The target is an acyl carrier protein from *Parasutterella excrementihominis*, a small helical protein of the family that ferries growing acyl chains during fatty acid synthesis. The binder is a nanobody.

Target sequence: MKQYTREEIYNEVVGIMNKLFEIPTDEITSESKLMDDLDLDSIDAVEMIVQLQKMTGKRIQPEQFQSVRTVNDVVDVLEKLLNENNQKN
Starting binder sequence: EVKLVESGGGLVQPGGSLRLSCAASGSTFRLWVMGWYRQTPGKQRDLVADILGDSWANYGDSVKGRFTISRDNTKNTVYLQMNSLKPEDTAVYYCYGVGAGLDRYWGQGTQVTVSS

Computed backbone of the complex, before any changes:
């Protein structure tokens, strides 16, 4: 069974932001606001999500991103998606 | 298939207001981004406003403070409230959507005319 720690998920998200948007990893923290601090727009967010779906093999629904504002919020969504089967068996 | 249907365009005097609506058909599809572009003859299409989900709104500089985008995800409908309209707002306004696979959708356009 695949198991993802929050640290692993965070590193994947930061890596995607660096690869897609050329944001230096040093400038990204869990509290960074996607729009305000990292200058991502709505299309950038969709591109990031598509990449996250490819990496995880999970489909992300739009309502899961309704409250997302920070990098930590992205990690929260992914952690729930990737680890939800650990509890269900 | 996703189909975008615009409404609310028309003729208005300077300083007036209009509200545009765009409904996406296909209740099993949820567009990630919905929004509006506008185009005047001979010019490129410009972003007016878009929104990811119901909380990530972006506005073009020329409309910021005057236009408000909102969205009802339960109805797959996006709205653009246009206040303090100016003659330079005259354009064809296109509804725009992006799906989760980065598929892009455009409406047929609705004319907004602000009379001088």
């Amino acid at each position: 069974m695949k198991q993802y720690t929050r640290e692993e998920i965070y590193n994947e998200v930061v890596g995607i932001m660096n690869k897609l948007f050329e944001i230096p990893t040093d400038e990204i923290t869990s509290e960074s606001k996607l729009m305000d601090d990292l200058d991502l727009d709505s299309i950038d967010a969709v591109e990031m999500i598509v990449q996250l779906q490819k990496m995880t093999g999970k489909r992300i629904q739009p309502e899961q991103f309704q409250s997302v504002r920070t990098v930590n919020d992205v990690v929260d969504v992914l952690e729930k998606l990737l680890n939800e089967n650990n509890q269900k068996n | 298939e996703v189909k975008l249907v615009e409404s609310g365009g028309g003729l208005v005097q300077p300083g007036g207001s209009l509200r545009l609506s765009c409904a996406a058909s296909g209740s099993t599809f949820r567009l990630w981004v919905m929004g509006w572009y506008r185009q005047t003859p001979g010019k490129q299409r410009d972003l007016v406003a878009d929104i990811l989900g119901d909380s990530w709104a972006n506005y073009g500089d020329s409309v910021k403070g005057r236009f408000t985008i909102s969205r009802d995800n339960t109805k797959n409908t996006v709205y653009l409230q246009m206040n303090s309209l100016k003659p330079e707002d005259t354009a064809v306004y296109y509804c725009y959507g992006v799906g989760a696979g980065l598929d892009r959708y455009w409406g047929q356009g609705t004319q907004v005319t602000v009379s001088s």

Both chains are numbered straight through from their first residue, so the nanobody positions don't follow an antibody numbering scheme.

The site is a mostly greasy patch on the target's helices. Leu34, Met35, Ile43, Ala45, Val46, Ile49 and Val50 supply much of it, with Pro62 and Phe65 nearby. Polar and charged groups surround it: Asp41, Ser42, Glu63, Gln66 and Arg69. In the starting model, the binder's first loop puts Trp32 against the target's Ile49, Ile60, Gln61 and Pro62, while Arg30 forms a salt bridge with Glu63. The second loop lays Trp56 over Leu34, Met35 and Ala45, and both Asp50 and Asn58 hydrogen-bond to Ser42. The third loop adds Val98 and Leu102, which lean on Ile43 and Val46.

Nothing here was measured in a lab: the structures are models, and every effect on binding is called from a structure prediction model's own confidence in the interface. Each variant is compared with the template, the best design so far.

The first variant is Leu52Tyr, in the binder's second loop. Leu52 makes only light contact with the target's Ser42, Ala45 and Val46. This binder is predicted to bind the target more loosely than the template, so Leu52 stays. The model doesn't settle on a placement for Tyr52, leaving no new contacts to read. One possible reason is that the tyrosine's hydroxyl is a poor match for such a greasy neighborhood.

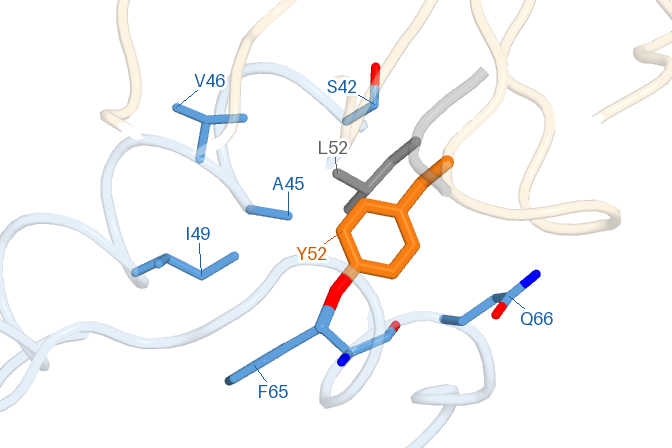
Leu52Tyr in close-up, with the old side chain in gray, the new one in orange and target residues including Ser42, Ala45, Val46 and Phe65 in blue. These views use one predicted model apiece and draw its polar contacts as dashes; only those that persist from model to model count as bonds in the text.

Next comes Leu52Tyr + Leu102Tyr. Leu102, in the third loop, rests on the target's Val46, Glu47 and Val50. The pair is predicted to weaken binding, and the template is kept. Neither tyrosine gets a reliable position. Leu52Tyr already looks unfavorable alone, so this variant can't say how much Leu102Tyr adds to the problem.

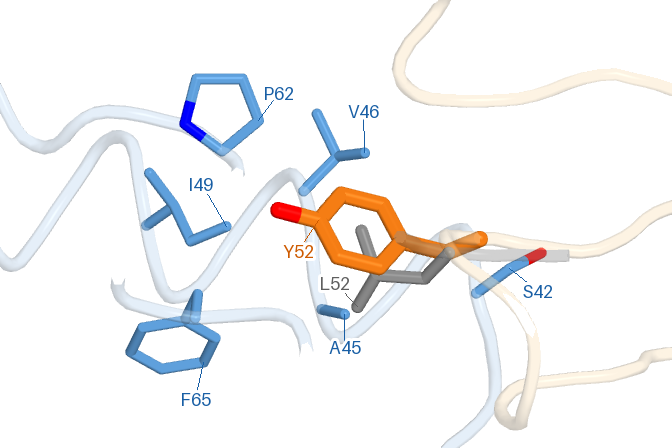
Leu52Tyr, from the variant that also carries Leu102Tyr, near the target's Ser42, Ala45, Val46, Ile49, Pro62 and Phe65.

Trp32Glu changes the first loop, where Trp32 covers the target's Ile49, Ile60, Gln61 and Pro62. With this swap, predicted binding comes out weaker than for the template, which stays as it is. Glu32 has no dependable placement in the model. The likely trouble is trading a broad aromatic ring for a small negative charge on a largely hydrophobic surface.

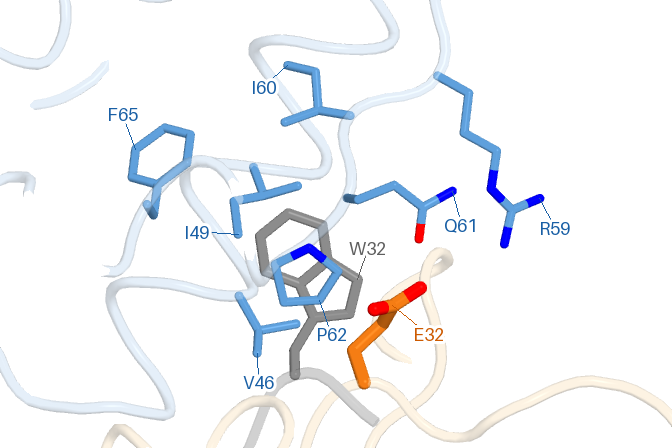
Trp32Glu beside target residues including Ile49, Ile60, Gln61, Pro62 and Phe65.

Ile51Leu is a gentler change. Ile51 sits in the second loop and only grazes the target's Ser42. The variant is predicted to bind about as well as the template, and the swap is not carried forward. Leu51 has no lasting contact with the target, and nearby Val33 loses its contact with Ile43. Two side chains of the same size and greasiness, at the edge of the interface, plausibly make little difference.

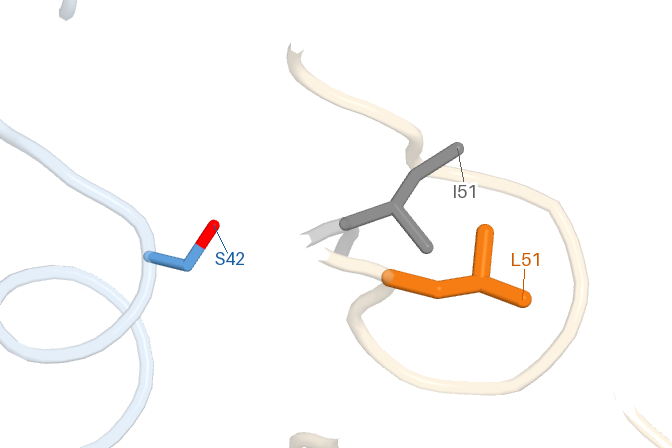
Ile51Leu near the target's Ser42.

Val33Tyr + Leu102Pro touches two loops at once. Val33 nestles against the target's Ser42 and Ile43, and Leu102 against Val46, Glu47 and Val50. Together the swaps are predicted to weaken binding, so both original residues remain. Neither replacement is placed with confidence. Tyrosine is much bulkier than valine, and proline is stiffer than leucine; either could be at fault, and the pair doesn't separate them.

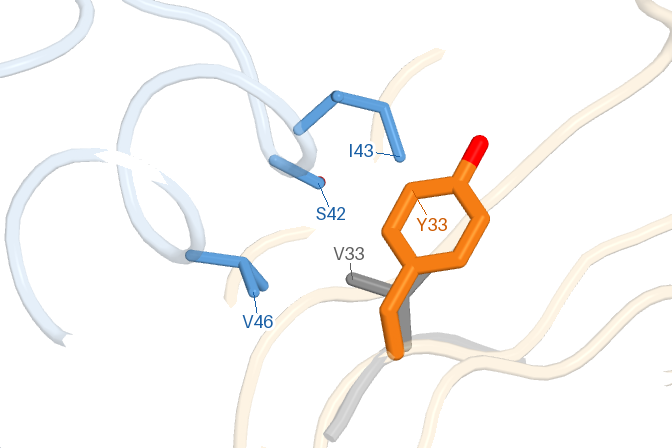
Val33Tyr, laid onto the earlier design's pose, near the target's Ser42, Ile43 and Val46.

Asn58Tyr + Gly99Ala follows. Asn58, at the end of the second loop, touches the target's Met35 and hydrogen-bonds to Ser42; Gly99, in the third loop, lightly meets Val46. With both swaps, binding is expected to come out weaker than for the template, which is retained. The model is unsure of both new side chains. Losing the asparagine's hydrogen bond may contribute, but the blame can't be assigned to one position.

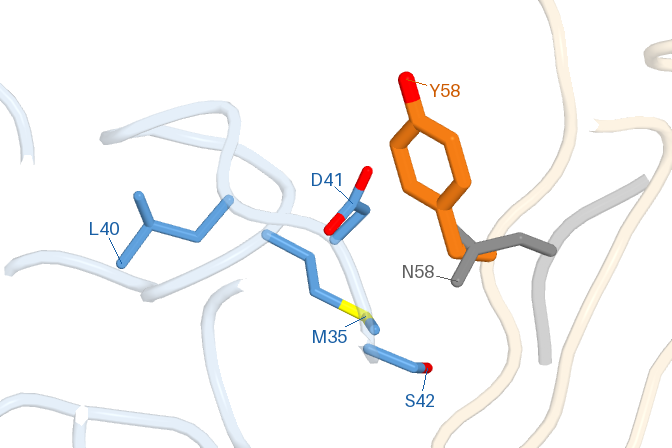
Asn58Tyr near the target's Met35, Leu40, Asp41 and Ser42.

Trp32Phe + Asn58Arg returns to two familiar positions: Trp32 on Ile49, Ile60, Gln61 and Pro62, and Asn58 beside Met35 and Ser42. This binder is predicted to bind the target more tightly, and both swaps join the template. Phe32 keeps all four of the tryptophan's contacts, while Arg58 reaches the target's Asp41 and Ile43. A positive side chain near a negative aspartate is a sensible match, though the gain belongs to the pair.

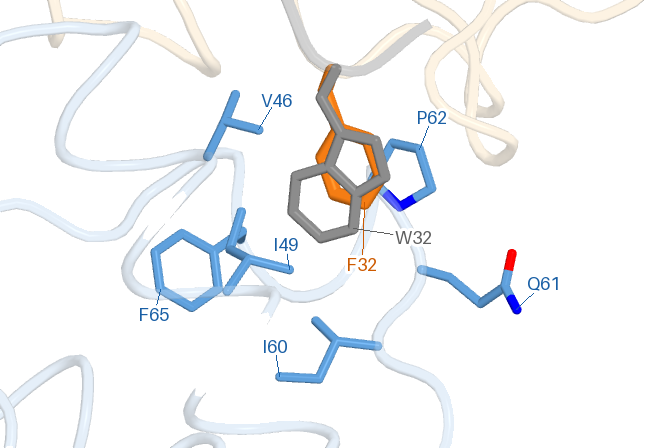
Trp32Phe near target residues including Ile49, Ile60, Gln61, Pro62 and Phe65.

Gly53Ile goes to the tip of the second loop, where Gly53 brushes the target's Gln66. The swap is predicted to weaken binding by a large margin, so the glycine stays. Ile53 has no trustworthy position. A likely reason is size: glycine has no side chain, and the branched isoleucine needs room that may not exist here.

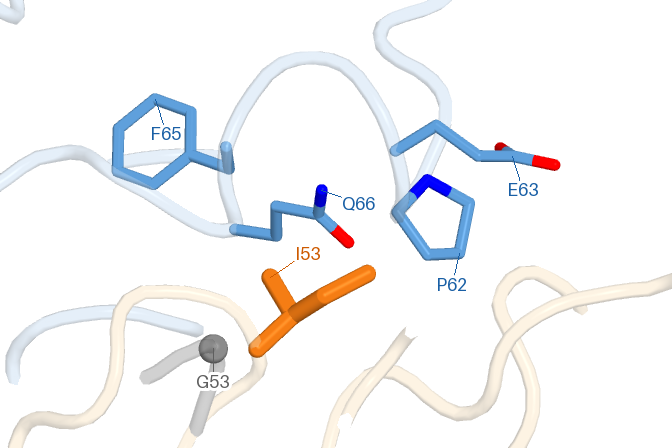
Gly53Ile, laid onto the earlier design's pose, near the target's Pro62, Glu63, Phe65 and Gln66.

Would a flexible, charged side chain fare differently at the same spot? Gly53Lys replaces that glycine beside Gln66, with the target's Glu63 in the neighborhood. With lysine, predicted binding comes out far weaker than for the template, which is unchanged. Lys53 isn't confidently placed either. An opposite charge nearby evidently doesn't rescue it, which again points towards bulk as the problem.

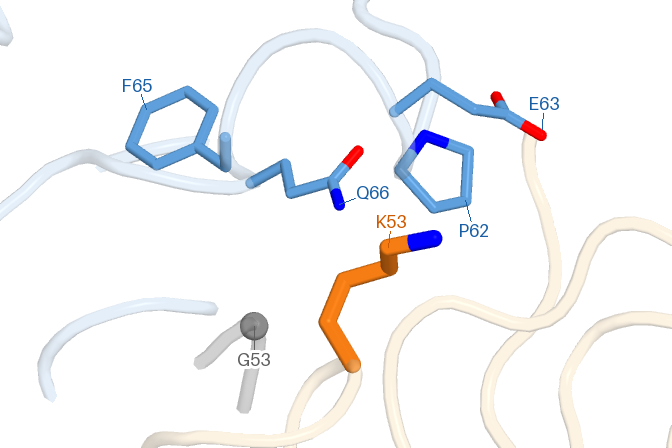
Gly53Lys near the target's Pro62, Glu63, Phe65 and Gln66.

Phe32Ser strips the ring from the first loop. Phe32 now covers the target's Ile49, Ile60, Gln61 and Pro62. The variant is predicted to bind far more loosely, and Phe32 is kept. Ser32 finds no clear place in the model. Serine is small and polar, so it probably can't replace the hydrophobic cover that the ring provides.

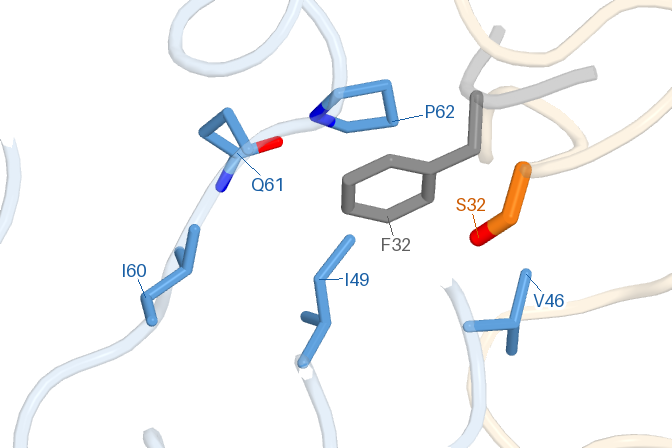
Phe32Ser near the target's Val46, Ile49, Ile60, Gln61 and Pro62.

Asp50Ser + Leu52Phe reworks the second loop. Asp50 hydrogen-bonds to the target's Ser42, and Leu52 rests on Ser42 and Ala45. The pair is predicted to strengthen binding, and both swaps enter the template. Ser50 keeps the hydrogen bond to Ser42. Phe52 extends its contacts to Val46, Ile49 and Phe65, while the binder's Asp54 forms a salt bridge with Arg69. The broader greasy contact plausibly helps, but the two swaps aren't tested apart.

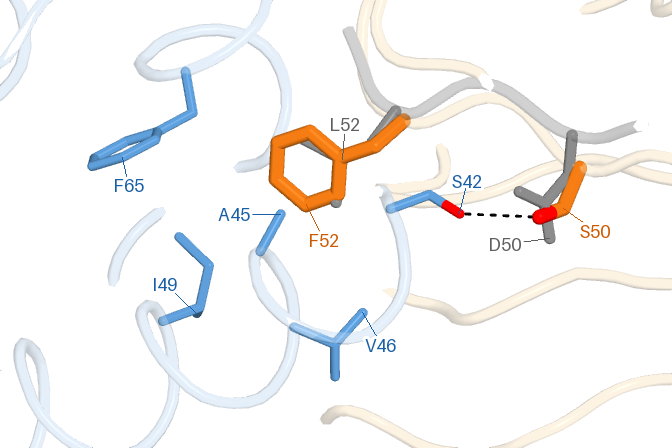
Leu52Phe and Asp50Ser near the target's Ser42, Ala45, Val46, Ile49 and Phe65.

Ser55Pro comes next, where Ser55 hydrogen-bonds to the target's Arg69. With proline, binding is predicted to come out far weaker than for the template, so the serine stays. Pro55 still touches Arg69 but no longer hydrogen-bonds to it. Nearby, Asp54 loses a backbone hydrogen bond to Gln66, and Phe52 lets go of Val46. Proline's rigidity may well disturb the loop around it.

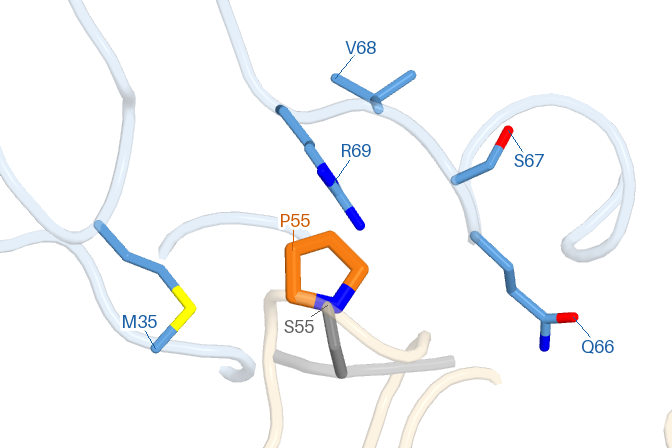
Ser55Pro near the target's Met35, Gln66, Ser67, Val68 and Arg69.

Arg30Lys swaps one positive side chain for another in the first loop, where Arg30 lies against the target's Pro62 and Glu63. This binder is predicted to bind the target much as the template does, and Arg30 remains. Lys30 keeps its contact with Pro62 but not the one with Glu63. The retained charge may explain why so little changes.

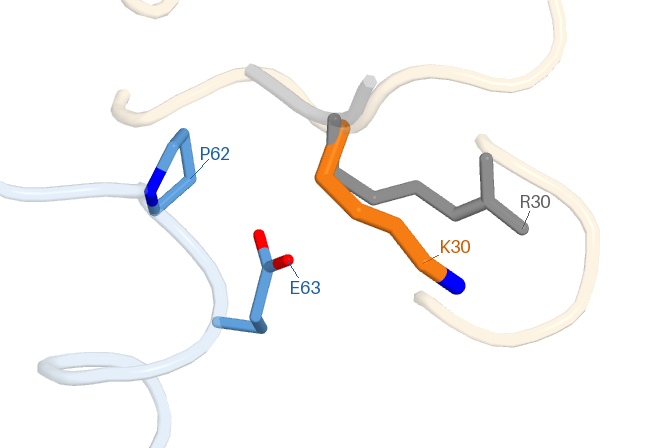
Arg30Lys near the target's Pro62 and Glu63.

Trp56Leu trims a large side chain. Trp56 spreads over the target's Leu34, Met35, Leu40, Asp41, Ala45 and Met48, and hydrogen-bonds to the backbone of Leu40 and Asp41. The swap is predicted to strengthen binding, and Leu56 joins the template. Yet Leu56 touches only Leu34 and Met35, and Leu102 loses its contact with Val50. Leucine does suit those two greasy neighbors, but the contacts alone don't explain the gain.

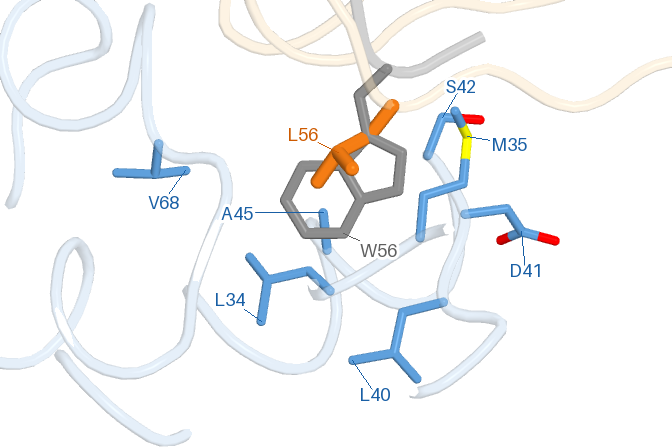
Trp56Leu near target residues including Leu34, Met35, Leu40, Asp41 and Ala45.

Ser55Trp tries a large aromatic residue where Ser55 sits against the target's Arg69. With it, predicted binding comes out weaker than for the template, and Ser55 is kept. Trp55 holds on to Arg69 and adds Met35, but Asp54 loses its hydrogen bonds to Gln66 and Ser67, and Phe52 again drops Val46. The new bulk probably costs more around it than it earns.

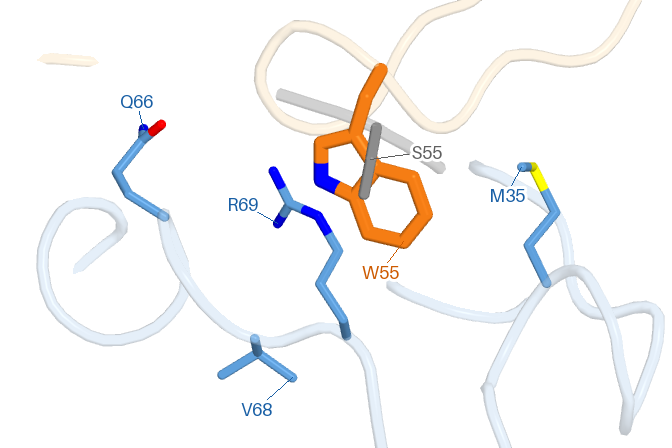
Ser55Trp near the target's Met35, Gln66, Val68 and Arg69.

Leu31Arg + Ala100Tyr enlarges two side chains near one another's target contacts: Leu31 grazes Pro62, and Ala100 sits against the same proline. The variant is predicted to bind the target far more loosely, so neither swap is carried forward. Both new residues lack a confident position. Crowding around Pro62 is a reasonable suspicion, but the result doesn't show which swap does the harm.

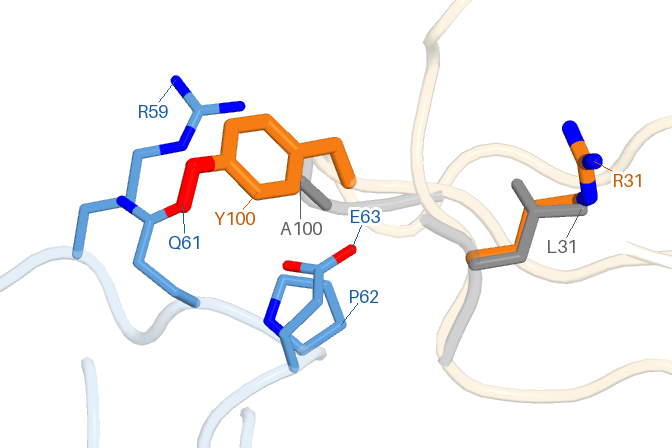
Ala100Tyr and Leu31Arg near the target's Arg59, Gln61, Pro62 and Glu63.

Ala57Ile lies between Leu56 and Arg58 in the second loop. Ala57 makes slight contact with the target's Met35, Asp41 and Ser42. The swap is predicted to strengthen binding, and Ile57 enters the template. Its target neighbors are the same three, still only lightly touched. A larger greasy side chain may fill space beside Met35 a little better, though the contact list offers no clear cause.

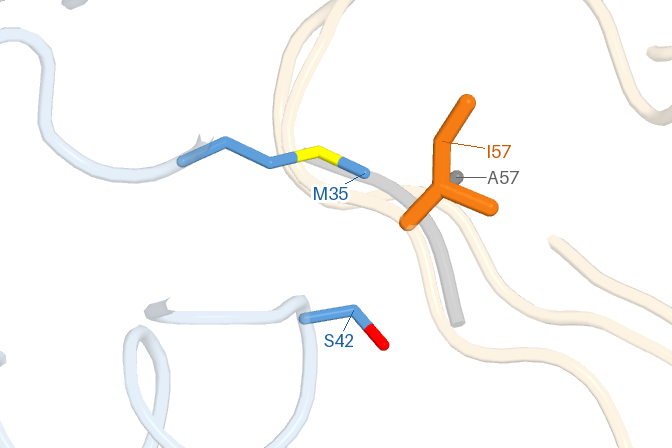
Ala57Ile near the target's Met35 and Ser42.

Ser50Phe + Gly99Tyr combines the second and third loops. Ser50 hydrogen-bonds to the target's Ser42, while Gly99 has no steady contact with the target. With both swaps, binding is predicted to come out far weaker than for the template, which stands. Neither ring is placed reliably. Phenylalanine can't replace the serine's side-chain hydrogen bond, but Gly99Tyr may share the blame.

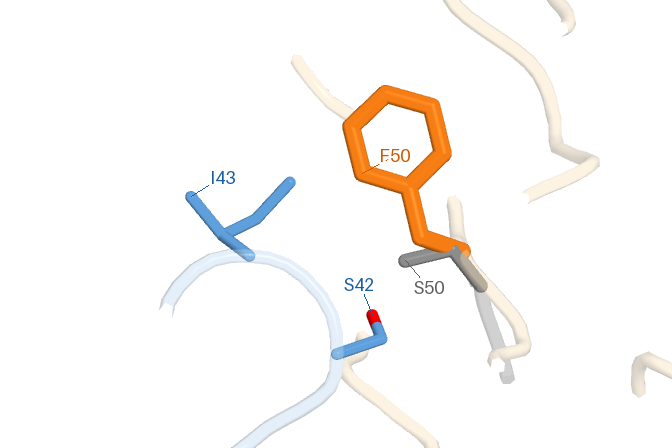
Ser50Phe near the target's Ser42 and Ile43.

The overall best is therefore the template with Ile57 in place. It carries Trp32Phe, Asp50Ser, Leu52Phe, Trp56Leu, Ala57Ile and Asn58Arg, and is predicted to bind far better than the starting nanobody.

Final binder sequence: EVKLVESGGGLVQPGGSLRLSCAASGSTFRLFVMGWYRQTPGKQRDLVASIFGDSLIRYGDSVKGRFTISRDNTKNTVYLQMNSLKPEDTAVYYCYGVGAGLDRYWGQGTQVTVSS

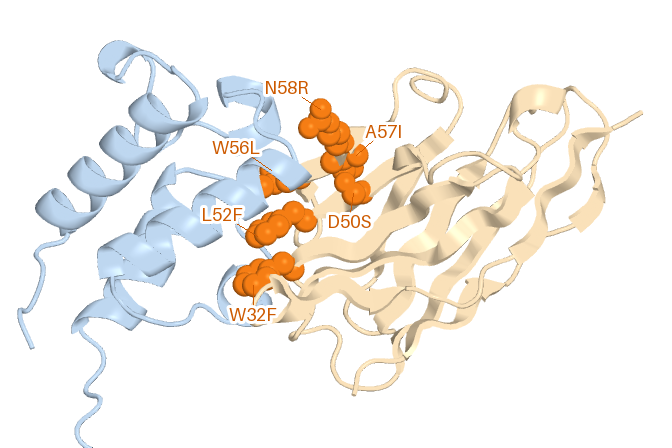
The whole final complex, with the target in pale blue, the binder in pale orange and the side chains that differ from the start as orange spheres.

What does this target want from a binder? The predictions favor greasy side chains over its hydrophobic patch, with small or polar ones at particular points around it. At position 32, an aromatic ring is the safest choice: glutamate and serine both look worse, while phenylalanine keeps the tryptophan's contacts. At 52, phenylalanine appears in a favored pair, whereas tyrosine looks unfavorable even alone. At 56, leucine is favored over tryptophan against Leu34 and Met35, so more contact isn't always better.

Around the rim, position 50 favors a small side chain that can hydrogen-bond to the target's Ser42. Arginine at 58 sits well near Asp41, forming a salt bridge in the final model, though it arrived alongside Trp32Phe. Isoleucine at 57 gives a further predicted gain. Arg30 tolerates lysine, and Ile51 tolerates leucine.

The second loop's tip deserves caution. Keep Gly53, since both larger replacements look much worse, and keep Ser55, since proline and tryptophan both disrupt neighboring contacts. Bulk at 33, 99 and 100 is also best approached carefully, as is replacing Leu102, but those warnings come only from combined swaps and remain less certain.